# Mutating a minibinder against ferredoxin

The surface this binder covers is mostly loops, where a proline, a valine, an isoleucine and several cysteines lie among acidic side chains. It belongs to a ferredoxin from Actinomycetes, a small iron-sulfur electron carrier.

Target sequence: MTYVITEACVDVLDKTCIKECPVDCIYEGERMMYIHPAECIDCGACEPVCPVEAIHYETDLPDGVRHYQQINADFFSEIGSPGGARRVGKLSADPPIVKNLELRSGTGGR

Starting binder, 84 residues: SKRRLLRRLRRLRRLRRRMRRMFRRRGEGNPEAARILRKGNRAIDAMEEIVNAEDYDEPDNLRKAAIFALMAERKGRRLARLLQ

Predicted complex (target, then binder):
């Protein structure tokens, strides 16, 4: 199990969560942040600091965003496990389902 | 306080051996058990890296070390429950 970043992060990219991750497993895409499911140690330090409440433990995912579990994993499908977000910086690896989201069609938190 | 961290790390290294033994005996072929073992090992490796660093006693590093120790211990308990 892992923590998951969901649609509420899309086009927000607050990044406070990065500062809290002790293993540096939260990576920046072009439209949202992504948690590496294998690098995450499930500590939960990132969850309470997200201002749009985009981060959930896998078993607590709201029904409307459960597919974000796979979306976070898919971000890493070609880059594997870099071993730290600071090593790679921002990546143009957003999965198509995120890339193709309309800017104004999302679930509204801002 | 380095002595206390070294004692805690020694305990975690024993935990790592126990988790590996448990996995070898009862956990092979179980993907959840493999994930728990991998994440527990990752936490212990990260703790070891902090303890061996010259700046081990920076407050942020001490906080991280405490997180890693607690997570490793939780993974050990979870693995035992899963495989009993």
């Amino acid at each position: 199990m892992t923590y998951v970043i969901t649609e509420a992060c899309v086009d927000v990219l607050d990044k406070t969560c990065i500062k809290e991750c002790p293993v540096d497993c939260i990576y920046e895409g072009e439209r949202m942040m992504y948690i590496h499911p294998a690098e995450c140690i499930d500590c939960g330090a990132c969850e309470p600091v997200c201002p749009v409440e985009a981060i959930h433990y896998e078993t607590d995912l709201p029904d409307g965003v459960r597919h974000y579990q796979q979306i976070n994993a898919d971000f890493f499908s070609e880059i594997g496990s870099p071993g730290g977000a600071r090593r790679v910086g921002k990546l143009s690896a957003d999965p198509p389902i995120v890339k193709n989201l309309e800017l104004r069609s999302g679930t509204g938190g801002r | 306080s380095k002595r206390r961290l070294l004692r805690r790390l020694r305990r975690l290294r024993r935990l790592r051996r126990r988790m590996r033994r448990m996995f070898r005996r009862r956990g092979e072929g179980n993907p959840e058990a493999a994930r728990i073992l991998r994440k527990g090992n990752r936490a212990i490796d990260a703790m070891e890296e902090i303890v061996n660093a010259e700046d081990y006693d920076e407050p942020d590093n001490l906080r991280k070390a405490a997180i890693f120790a607690l997570m490793a211990e939780r993974k050990g308990r979870r693995l035992a429950r899963l495989l009993q």

The binder faces the target with its second and third helices. Every mutation is made in the binder, on the best design so far, called the baseline. The structures and binding outcomes are all predictions, with no experimental measurement behind them.

1. So if I introduce Arg35 to Asn and Met71 to Trp, does binding go down? Prediction: yes, it drops sharply. In the baseline, Met71 on helix 3 rests against target Ile41 and Cys43, while Arg35 only grazes target Met1. The mutant cannot be placed reliably on the target. Tryptophan may be too bulky here, though neither mutation is tested alone.

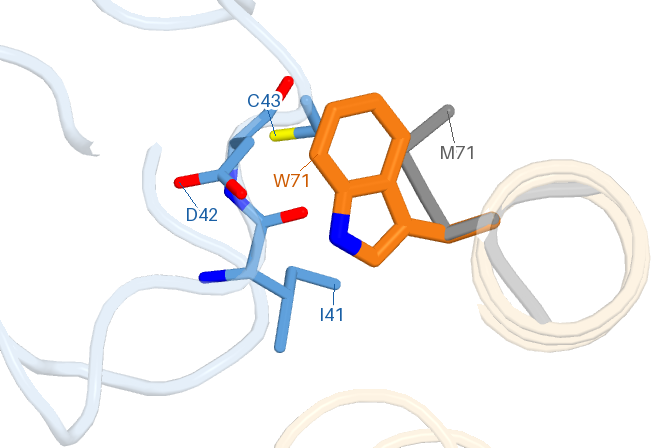
Met71 to Trp, overlaid on the baseline pose, with the old side chain gray, the new one orange, and target Ile41, Asp42 and Cys43 blue. Throughout, dashed lines are the polar contacts of just the one model drawn; the description keeps to bonds found in a majority of the models.

2. True or false: the mutant with Gly40 to Ala and Glu58 to Asp binds less tightly than the baseline. Prediction: false; it binds more tightly. Neither position keeps a contact with the target, before or after, but binder Lys75 now lies against target Ile41 and hydrogen-bonds to its backbone. Alanine may steady helix 2, although the loop mutation at 58 could also contribute. Both carry forward.

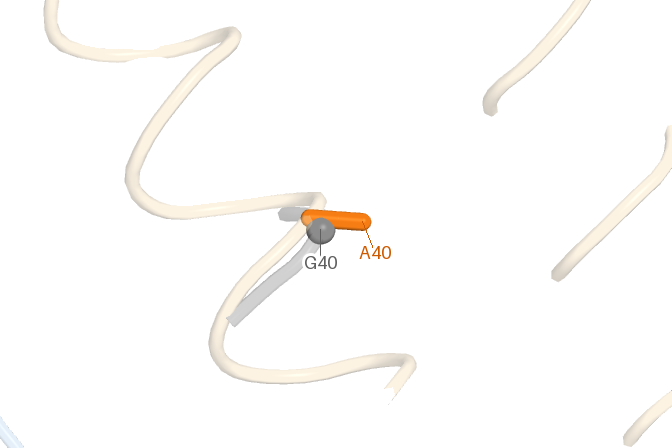
Gly40 to Ala, with no target residue near enough to draw.

3. Would you expect Arg35 to Gly with Arg42 to Lys to loosen the binder's hold? Prediction: yes, it loosens. Arg42, on helix 2, hydrogen-bonds to the backbones of target Val23 and Glu39. Lysine still touches target Glu39 and Ile41 but makes neither bond, perhaps because it lacks arginine's broad, forked tip. Gly35 loses a faint contact with target Met1 and may also weaken the helix.

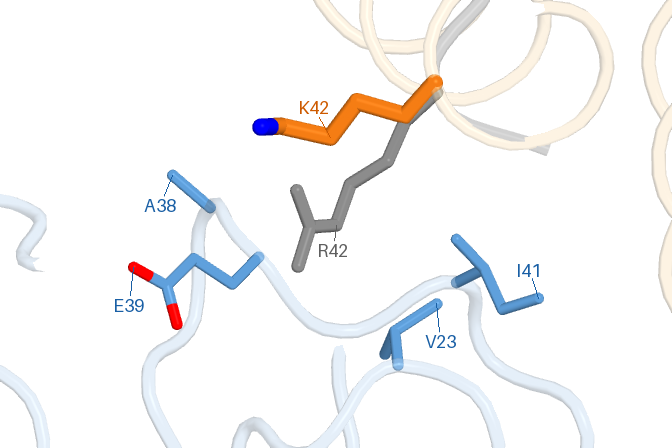
Arg42 to Lys beside target Val23, Ala38, Glu39 and Ile41.

4. Should I expect Ala46 to Val to boost binding? Prediction: no, expect a steep decline. Ala46, on helix 2, has no lasting target contact, and the mutant has no dependable bound position, so contacts do not explain this. Branched valine might crowd the site or strain the helix.

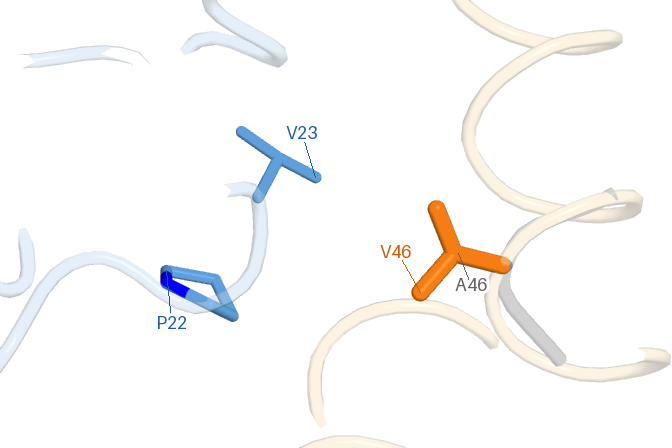
Ala46 to Val, overlaid on the baseline pose, near target Pro22 and Val23.

5. If I introduce Ala40 to Gly and Phe68 to Asn, does binding go down? Prediction: yes, it falls a long way. Phe68, on helix 3, covers target Pro22, Val23 and Ile41; the mutant finds no convincing fit. Since the starting binder docks with Gly40, suspicion falls mainly on putting polar asparagine against that nonpolar patch.

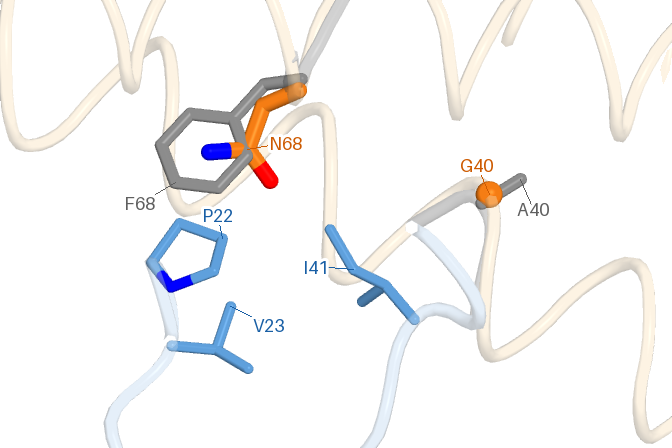
Phe68 to Asn and Ala40 to Gly, overlaid on the baseline pose, with target Pro22, Val23 and Ile41.

6. True or false: Lys64 to Gly with Lys75 to Arg gives weaker binding than the baseline. Prediction: true, much weaker. Both lysines sit on helix 3. Lys64 leans on target Pro22, while Lys75 bonds to the backbone of target Ile41 and forms a salt bridge with target Asp42. The mutant's placement is uncertain, and either glycine's flexibility or arginine's larger head could be responsible.

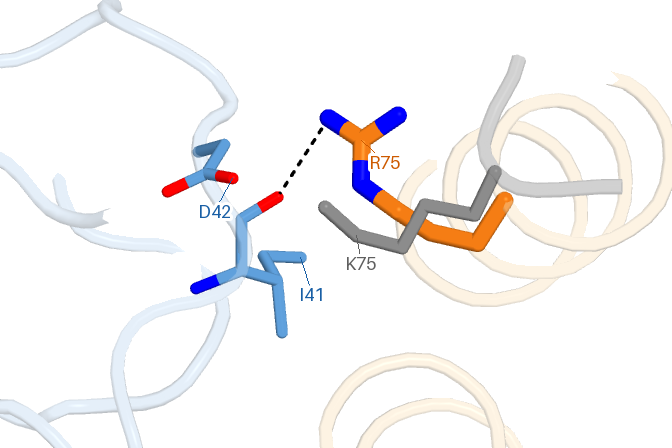
Lys75 to Arg beside target Ile41 and Asp42.

7. Would you expect Arg63 to Asn with Lys75 to Arg to loosen the hold? Prediction: yes, greatly. Arg63, on helix 3, only brushes target Lys19 and Glu20 in the baseline, and again no trustworthy complex emerges. Arg75 is shared with the previous mutant, suggesting that charge alone is not enough there, but it is not isolated.

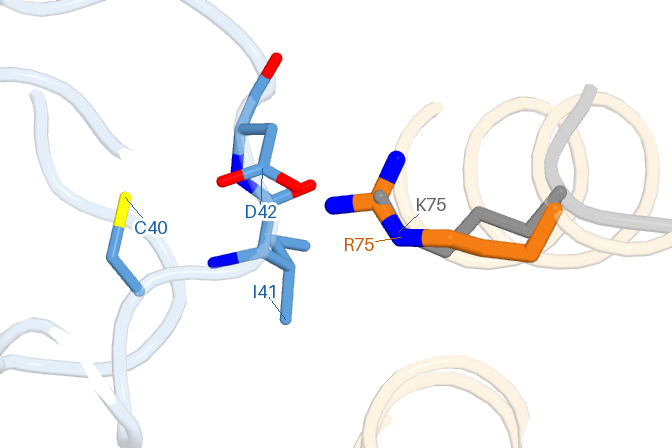
Lys75 to Arg, overlaid on the baseline pose, with target Cys40, Ile41 and Asp42.

8. Should I expect Phe68 to Ile to boost binding? Prediction: yes, a boost is likely. Of phenylalanine's three partners, isoleucine keeps only target Pro22, but binder Ala43 now meets target Ile41, and binder Ala46 meets target Val23. Binder Arg42 trades its backbone bond to target Glu39 for one to Gly83 and leaves target Ile41, while binder Ile67 leaves target Pro22. A smaller, still nonpolar side chain may let helix 2 settle closer. This becomes the baseline.

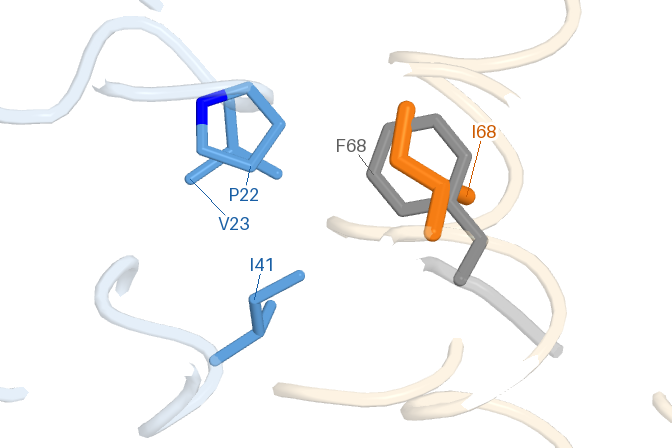
Phe68 to Ile beside target Pro22, Val23 and Ile41.

9. So if I introduce Lys39 to Val and Arg42 to Tyr, does binding go down? Prediction: yes, it drops heavily. Lys39, on helix 2, hydrogen-bonds to the backbones of target Met1, Pro37 and Cys40 and pairs with target Asp42. Valine does none of this and merely touches target Ile41. Tyr42 keeps the backbone bond to target Val23, loses the one to Gly83 and bonds to target Glu39, so the missing lysine seems the greater cost.

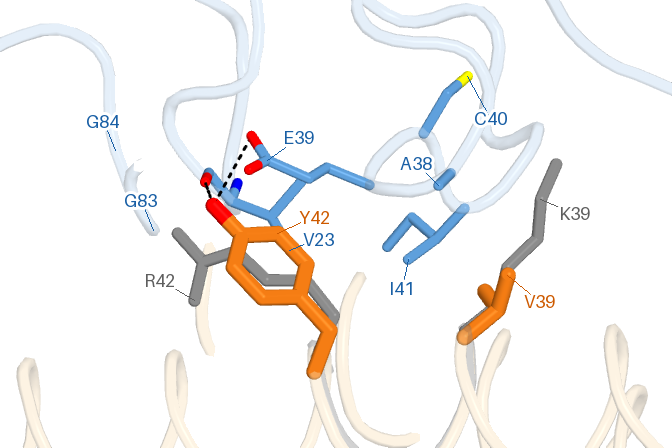
Arg42 to Tyr and Lys39 to Val among target residues including Val23, Glu39, Ile41 and Gly83.

10. True or false: the mutant with Val51 to Ala and Ile68 to Asn binds less tightly than the baseline. Prediction: true, far less tightly. Ile68 sits against target Pro22, Val51 has no regular target partner, and the mutant cannot be docked with confidence. Asparagine at 68 again accompanies a large loss, though shrinking Val51 on helix 2 might also disturb the binder's fold.

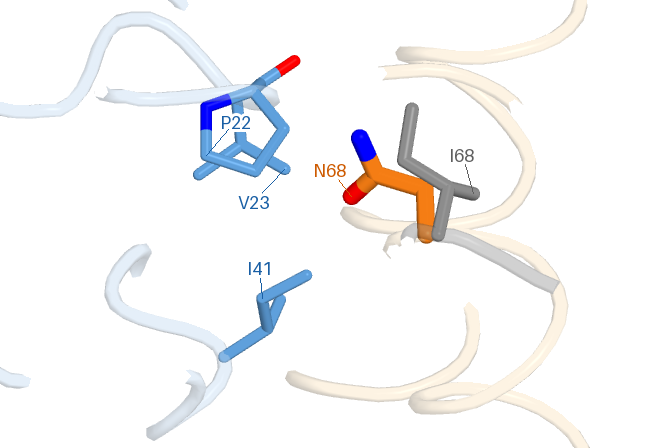
Ile68 to Asn, overlaid on the baseline pose, with target Pro22, Val23 and Ile41.

11. Would you expect Lys39 to Glu with Arg63 to Ser to loosen the hold? Prediction: yes, severely. Glutamate gives up the lysine's backbone bonds and puts a negative charge near target Asp42, probably repelling it. Binder Lys75 loses its salt bridge to that aspartate too. Serine removes the bridge that Arg63 makes to target Glu20 in this baseline.

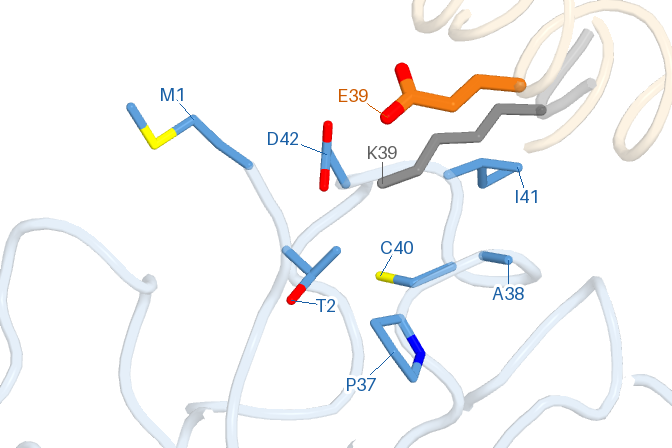
Lys39 to Glu among target residues including Met1, Pro37, Cys40 and Asp42.

12. Should I expect Lys39 to Arg to boost binding? Prediction: no, expect a large decline. Arginine keeps the salt bridge to target Asp42 and the backbone bonds to target Met1 and Pro37. It loses the bond to target Cys40 and the close fit against Ala38 and Cys40. With charge unchanged, the site appears to need lysine's compact tip, which can reach three backbone oxygens at once.

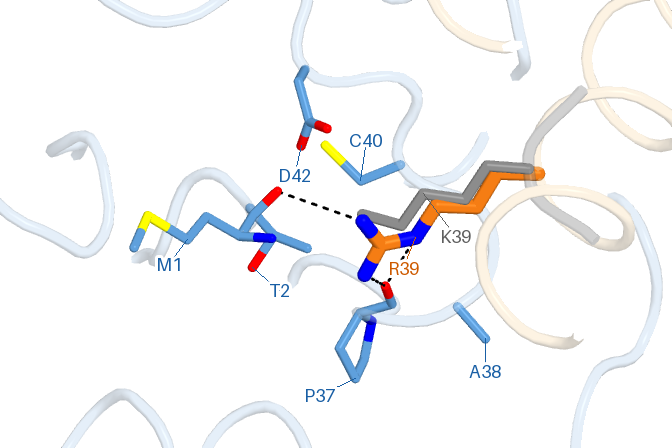
Lys39 to Arg among target residues including Met1, Pro37, Ala38, Cys40 and Asp42.

13. If I introduce Lys39 to Arg together with Ala43 to Gly, does binding go down? Prediction: yes, by a wide margin. Arginine still pairs with target Asp42, but its only backbone bond is to target Pro37. Glycine, lacking the methyl group that rests on target Ile41, just skims the surface. Arg39 alone is already costly, so glycine's share is unclear.

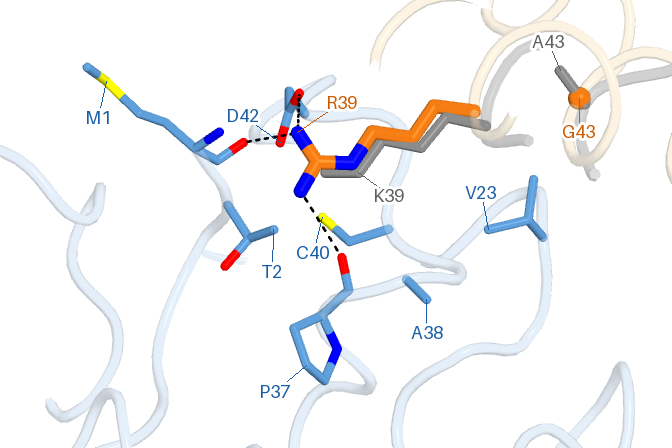
Lys39 to Arg and Ala43 to Gly with target residues including Val23, Pro37 and Asp42.

14. True or false: Lys39 to Phe with Lys64 to Phe gives weaker binding than the baseline. Prediction: true, far weaker. Phe39 exchanges the whole polar network for contact with target Ile41, which binder Ala43 and Lys75 both leave. Phe64 spreads over target Glu20, Cys21 and Pro22 but loses lysine's bond to the backbone of target Lys19. Aromatic contact apparently cannot repay these losses.

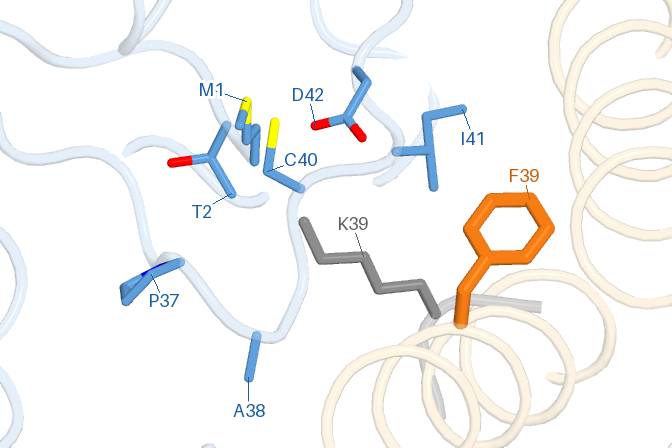
Lys39 to Phe among target residues including Pro37, Cys40, Ile41 and Asp42.

15. Would you expect Arg63 to Lys to loosen the hold? Prediction: no, the hold is about the same. Either side chain forms a salt bridge with target Glu20, so positive charge seems to serve here in either shape. The baseline keeps Arg63.

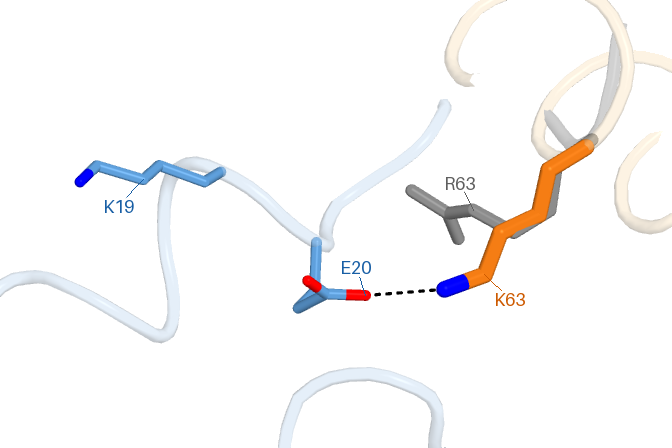
Arg63 to Lys beside target Lys19 and Glu20.

16. Should I expect Lys39 to Ile to boost binding? Prediction: no, expect a sharp fall. Isoleucine touches target Ile41, but its side chain offers neither hydrogen bonds nor charge, which probably explains the loss. Binder Ala43 also leaves target Ile41, and binder Lys75 loses its backbone bond there.

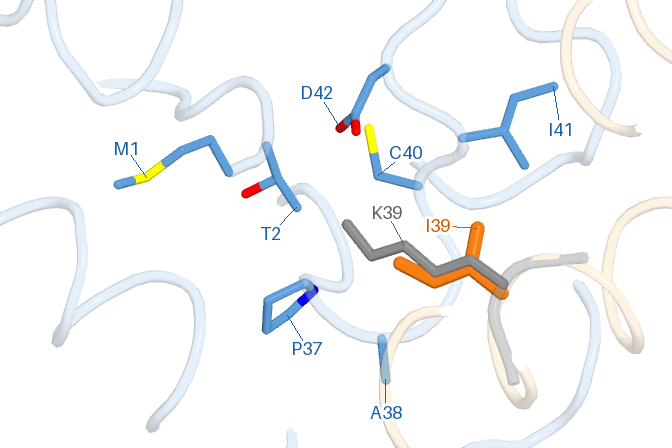
Lys39 to Ile among target residues including Met1, Cys40, Ile41 and Asp42.

The best design is mutant 8, carrying Gly40 to Ala, Glu58 to Asp and Phe68 to Ile. It is predicted to bind far better than the starting binder, with a confidently modelled interface.

Final sequence: SKRRLLRRLRRLRRLRRRMRRMFRRRGEGNPEAARILRKANRAIDAMEEIVNAEDYDDPDNLRKAAIIALMAERKGRRLARLLQ

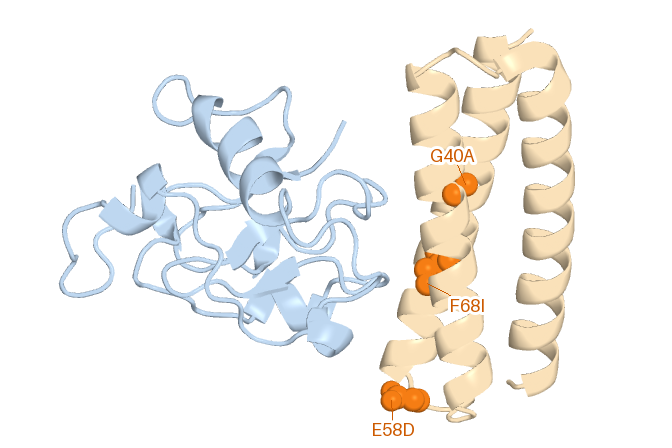
The final complex, with the target pale blue, the binder pale orange, and side chains that differ from the start as orange spheres.

So what does this target want from a binder? The predictions most clearly favor lysine at binder position 39, bonding to three target backbone groups and pairing with Asp42. Even arginine is a poor substitute. On the less direct evidence of paired mutations, they also favor Arg42 for backbone bonds, Lys75 beside target Ile41 and Asp42, and Met71 over target Ile41 and Cys43.

Against target Pro22, Val23 and Ile41, they favor nonpolar side chains of modest size: isoleucine at 68 and alanines at 43 and 46. Away from the contacts, they favor Ala40 and Asp58 as a pair. Arginine or lysine at 63 suits target Glu20. In the final model, binder Lys64 also meets target Lys19 and Pro22, and the untested binder Glu49 pairs with target Arg86 and Arg87.

The predictions argue against replacing Lys39 or putting valine at 46 and, more tentatively, against asparagine at 68, tryptophan at 71 and arginine at 75.